# Mutational analysis of a minibinder against a clostridial ribbon-helix-helix protein

The target is a ribbon-helix-helix domain-containing protein from Clostridia, with the sequence: MLSKENAFKVLTIRKSLNISGEPLSYNVGFGLTESCHQQLLNLSQKNGLNPSELIRMALDCVIFNENYVEMLKSQRKANNVLVHKRTVNLNKTQFNRISELSKTYGIARSEIIRKSIEEFLKKDFLHREG

The starting design is a 79-residue minibinder: MSKSKAKFILLYLQILLEGFPVEADEESVKFMKELAKEAYGGNEEKAEEIAKEYAEYAKKNDKDALYELFDRMIKEIEQ

The binder's first helix lies against a largely hydrophobic target surface that includes Leu17, Leu49, Met57, Cys61, Phe125 and Leu126, with acidic Glu53 and Asp60 alongside. The following loop and second helix reach the target's Leu11 to Ile19 segment. All structures and outcomes come from computational prediction and have no experimental confirmation.

## 1. Mutation K5V

With K5V, the binder is predicted to hold the target far more loosely. Lys5, in its first helix, rests against target Leu49 and forms a salt bridge with Glu53. Short, uncharged valine cannot form that bridge, a plausible cause, although the variant has no reliable pose to inspect.

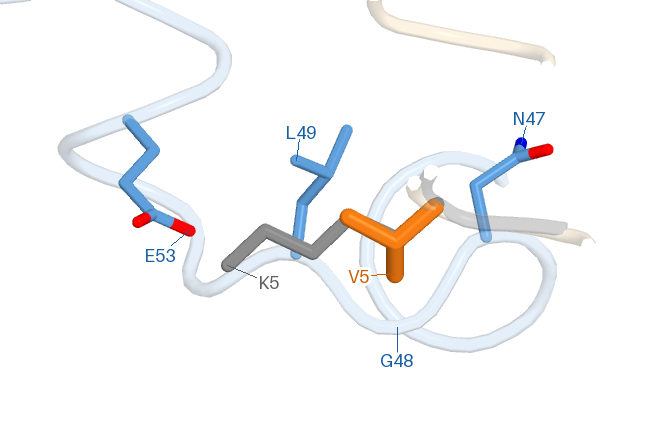
K5V laid onto the earlier design's pose, with the old side chain gray, the new one orange and target residues, including Leu49 and Glu53, blue. Dashes in these pictures mark polar contacts in a single prediction; the text counts only contacts that most of the models share.

## 2. Mutation F8W

The F8W variant is predicted to bind far worse. Phe8, in the first helix, sits among target Leu43, Asn47, Leu49, Leu54, Met57, Phe120, Phe125 and Leu126. The variant cannot be placed with confidence, which suggests that this pocket is too tight for tryptophan.

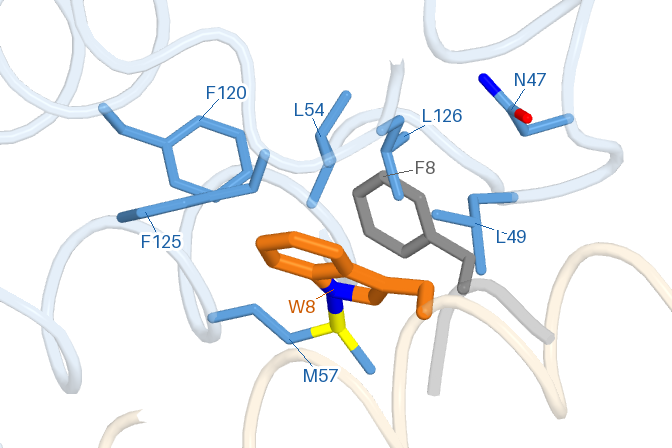
F8W with target Leu49, Leu54, Met57 and Phe120.

## 3. Mutation P21L

Relative to the running best, P21L strengthens the predicted association. Pro21, in the binder's loop, only grazes target Lys9, Val10 and Leu11. Leucine contacts target Asn6, and binder Glu23 now meets target Val10. Removing proline frees the backbone and restores an amide hydrogen, which may let the loop settle. P21L is carried forward.

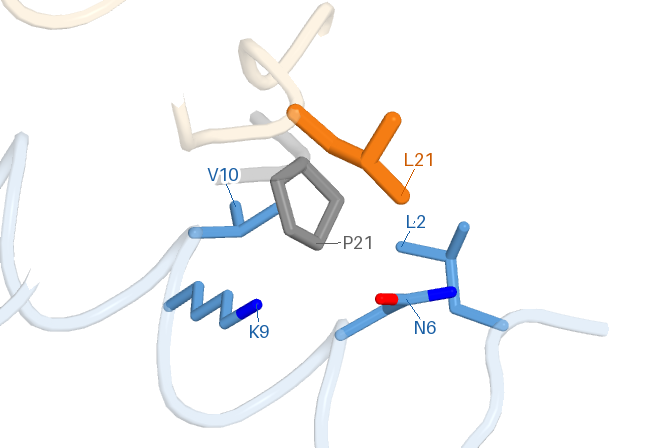
P21L with target Asn6, Lys9 and Val10.

## 4. Mutation F31I

F31I seems to hurt predicted binding. Phe31, in the second helix, covers target Leu17 and Ile19, whereas isoleucine keeps Ile19 but trades Leu17 for Ile13 and Arg14. Binder Tyr12 gains a hydrogen bond to the backbone of target Ser16, while binder Asp71 loses its salt bridge to target Arg128. The broad ring probably covers this patch better.

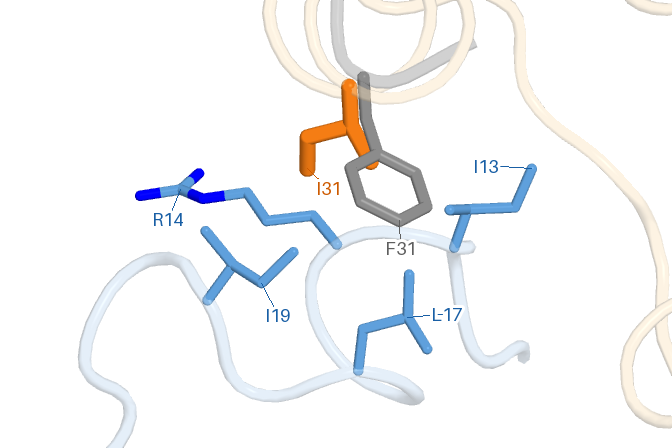
F31I with target Ile13, Arg14, Leu17 and Ile19.

## 5. Mutation S28A

With S28A, the binder is expected to hold the target much as the running best does. Ser28, in the second helix, just brushes target Arg14. Alanine contacts target Ile13 and forms a backbone hydrogen bond with it, and binder Leu21 forms another with target Lys9. These additions bring no evident gain, and serine stays.

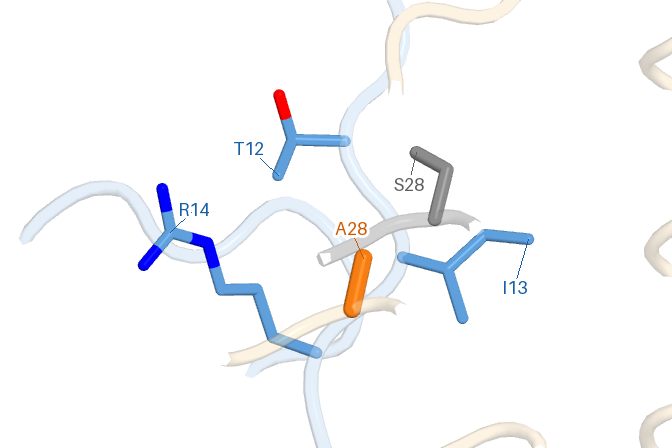
S28A with target Thr12, Ile13 and Arg14.

## 6. Mutation Y12R

The Y12R variant is predicted to bind far worse. Tyr12, in the first helix, lies against target Leu17, Met57, Asp60 and Cys61 and hydrogen-bonds to Asp60. Arginine could in principle pair with that aspartate, but no dependable pose emerges. A flexible, charged chain is probably a poor substitute for a ring among nonpolar neighbours.

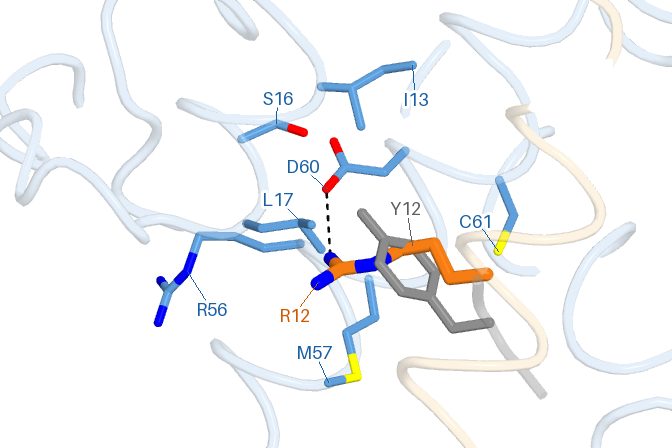
Y12R with target Leu17, Met57, Asp60 and Cys61.

## 7. Mutation Y12D

Relative to the running best, Y12D greatly weakens the modelled association, and the pose is again uncertain. Aspartate removes the ring that meets target Leu17 and Met57 and would put a negative charge near Asp60. Since either charge fares badly, the position likely needs tyrosine's nonpolar bulk, perhaps with its hydroxyl.

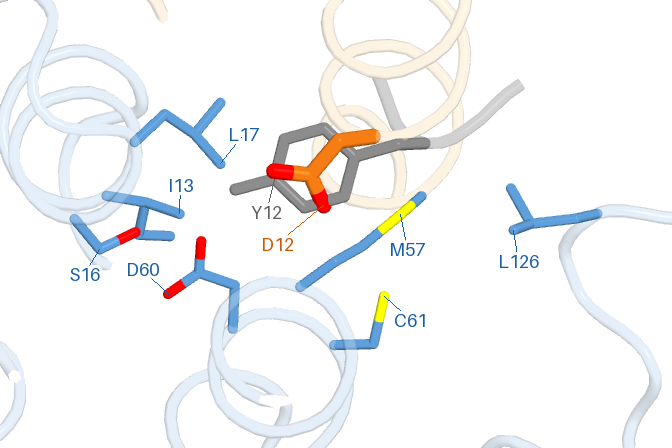
Y12D with target Leu17, Met57 and Asp60.

## 8. Mutation K5S

K5S seems to hurt predicted binding severely. Serine hydrogen-bonds to the backbone of target Asn47 but gives up lysine's contacts with Leu49 and Glu53. Binder Leu11 also leaves target Leu126, and binder Glu78 loses its salt bridge to target Arg128. A short polar group apparently cannot replace lysine's reach and charge.

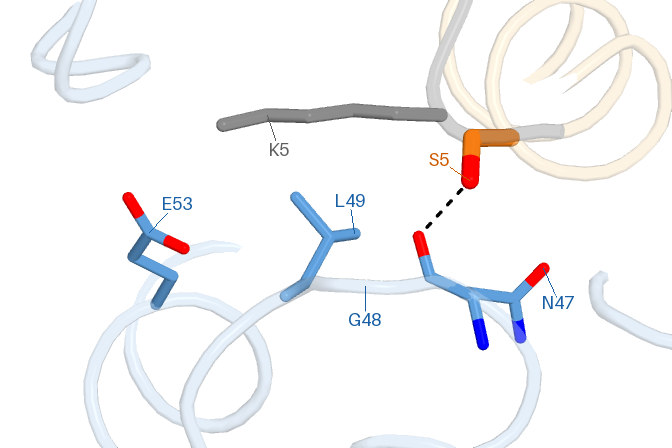
K5S with target Asn47, Leu49 and Glu53.

## 9. Mutation S28T

With S28T, the binder is predicted to hold the target more tightly. Threonine replaces serine's marginal contact with target Arg14 by packing against Ile13. Binder Phe20 leaves target Phe64 and gains Thr12 and Ser16, binder Lys5 adds a backbone hydrogen bond to target Asn47, and binder Glu23 leaves target Val10. Alanine also reached Ile13, so the benefit may lie in threonine's branched shape or in these wider adjustments. S28T joins the running best.

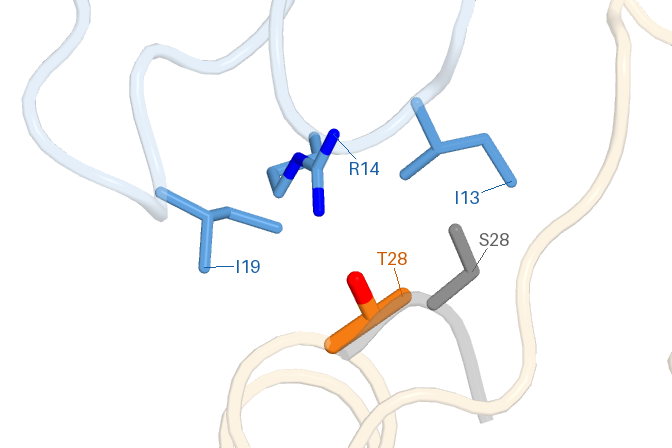
S28T with target Ile13, Arg14 and Ile19.

## 10. Mutation L11M

The L11M variant is predicted to bind about as well as the running best. Leu11, in the binder's first helix, contacts target Leu126 and Arg128, and methionine keeps both. The site appears to accept a different nonpolar chain of similar size. Leucine is retained.

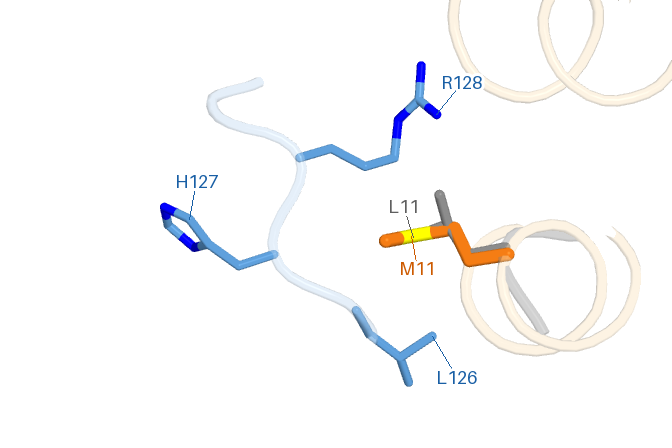
L11M with target Leu126 and Arg128.

## 11. Mutation L21E

Relative to the running best, L21E leaves the predicted association essentially unchanged. Glutamate loses leucine's current contact with target Lys9 but keeps the backbone hydrogen bond to target Leu11. Binder Val22 gains target Ile13, and binder Glu23 hydrogen-bonds to target Thr12 and the Ile13 backbone. Such tolerance suggests that the gain in round 3 came mainly from removing proline. Leucine stays.

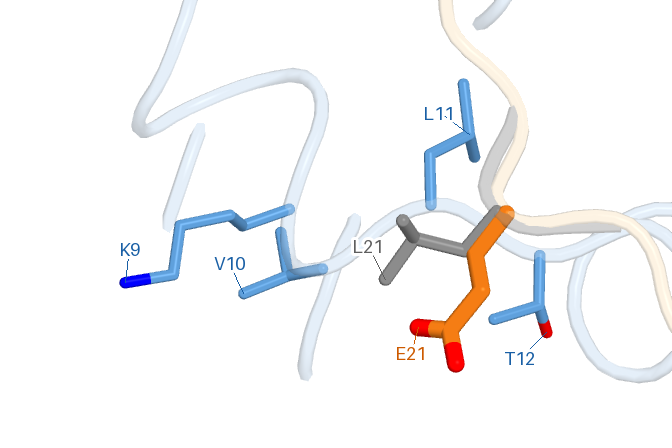
L21E with target Lys9, Val10, Leu11 and Thr12.

## 12. Mutation I9L

I9L seems to hurt predicted binding. Ile9, in the first helix, rests against target Leu17, whereas leucine only skims Leu17 and Met57. Binder Lys5 loses its backbone bond to target Asn47, and binder Leu11 and Tyr12 lose target Leu126 and Ser16, respectively. Because the side chains are isomers, the position of the branch probably affects how the helix seats.

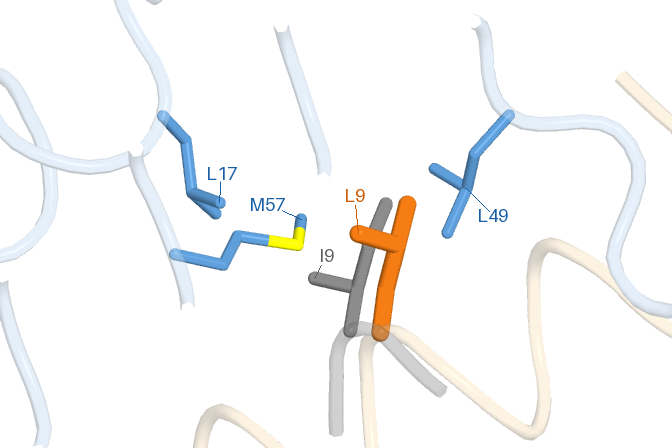
I9L with target Leu17, Leu49 and Met57.

## 13. Mutation K5L

With K5L, the binder is predicted to hold the target far more loosely. Leucine keeps target Leu49 but loses the Glu53 salt bridge and the Asn47 backbone bond. The pose shifts: binder Tyr12 trades target Leu17 for Ile13, binder Leu16 leaves target Asp60, and binder Glu18 hydrogen-bonds to target Tyr68. Valine, serine and leucine all lack the positive charge, which points to the salt bridge as an anchor.

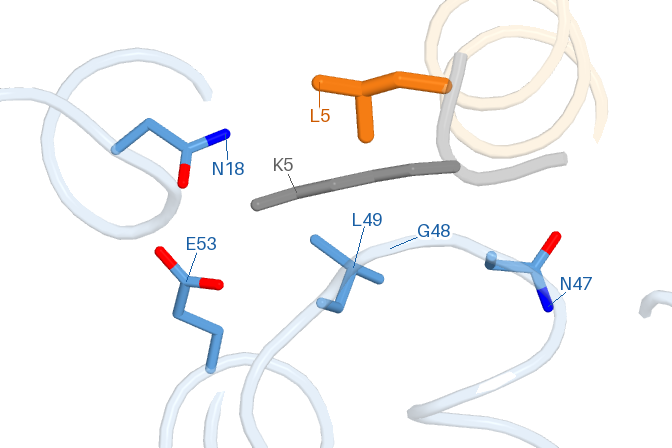
K5L with target Asn47, Leu49 and Glu53.

## 14. Mutation L11I

The L11I variant is expected to bind about as well as the running best. Isoleucine preserves the contacts with target Leu126 and Arg128. Binder Lys75 no longer lies near the like-charged Arg128, without apparent benefit. Branching seems less important here than at binder position 9, and leucine remains.

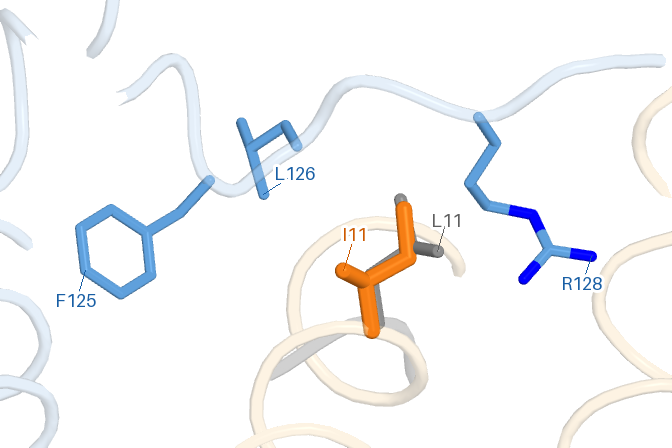
L11I with target Phe125, Leu126 and Arg128.

## 15. Mutation I15V

Relative to the running best, I15V makes little difference to the modelled association. Ile15, in the first helix, meets target Cys61 and Phe125. Valine keeps Cys61 and exchanges Phe125 for Leu126, while binder Leu21 loses target Lys9. Isoleucine's extra carbon appears to contribute little, and the mutation is not adopted.

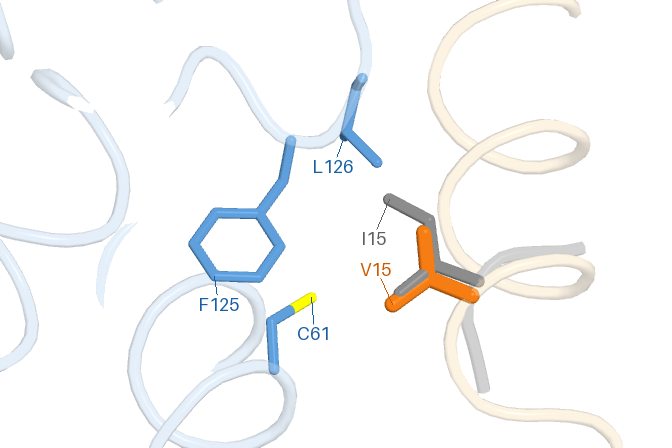
I15V with target Cys61, Phe125 and Leu126.

## 16. Mutation I15F

I15F seems to help predicted binding greatly. Phenylalanine keeps target Cys61 and Phe125, adds Leu126, and forms a backbone hydrogen bond with target Leu2. The ring plausibly fills a hydrophobic space that isoleucine and valine each cover only in part. I15F is carried forward.

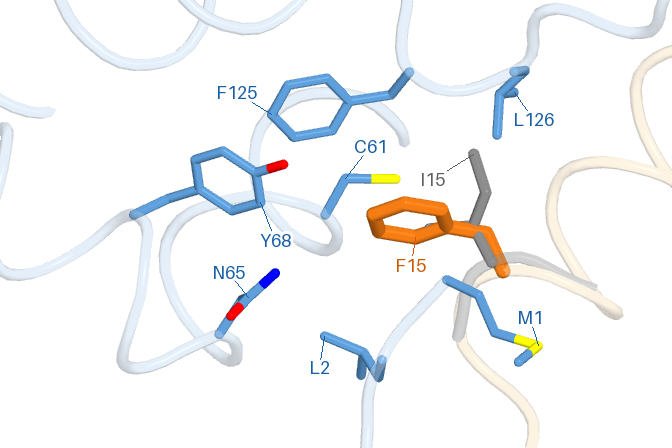
I15F with target Leu2, Cys61, Phe125 and Leu126.

## 17. Mutation L11F

With L11F, the binder is predicted to hold the target more loosely. Phenylalanine keeps target Arg128 but loses Leu126. Binder Ile74 and Glu78, in the fourth helix, also lose their contacts with Arg128, including the Glu78 salt bridge. A rigid ring may crowd a site that accommodates leucine, methionine and isoleucine. The mutation is dropped.

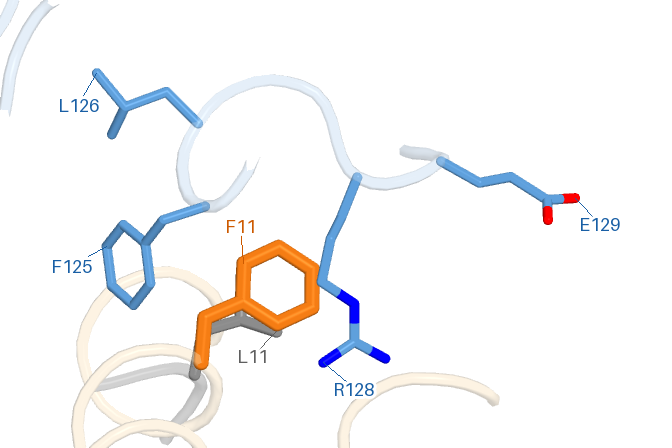
L11F with target Phe125, Leu126 and Arg128.

## What the target asks of a binder

The best design overall combines P21L, S28T and I15F. It has a confidently modelled interface and is predicted to bind far better than the starting design.

Its sequence is: MSKSKAKFILLYLQFLLEGFLVEADEETVKFMKELAKEAYGGNEEKAEEIAKEYAEYAKKNDKDALYELFDRMIKEIEQ

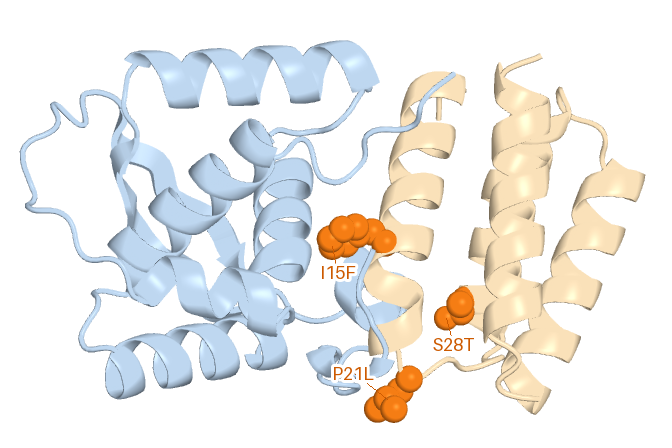
The final complex, with the target pale blue, the binder pale orange and the side chains that differ from the start as orange spheres.

The predictions favor an interface carried by the binder's first helix. Lys5 supplies a long, positive chain for target Glu53, and Phe8 fits the pocket around target Leu49, Leu54 and Phe120. Tyr12 combines nonpolar packing with a hydrogen bond to target Asp60, while Phe15 spans target Cys61, Phe125 and Leu126. Position 9 prefers isoleucine against target Leu17, and position 11 accepts a medium-sized, nonaromatic hydrophobic residue beside target Leu126 and Arg128.

Beyond this helix, the predictions favor leucine or glutamate over proline at binder position 21, threonine at 28 against target Ile13, and phenylalanine at 31 over target Leu17 and Ile19. Binder Asp71 and Glu78 pair with target Arg128, although neither was mutated.

The changes to avoid, by the same predictions, are an uncharged residue at position 5, tryptophan at 8, leucine at 9, phenylalanine at 11, either charge at 12 and isoleucine at 31.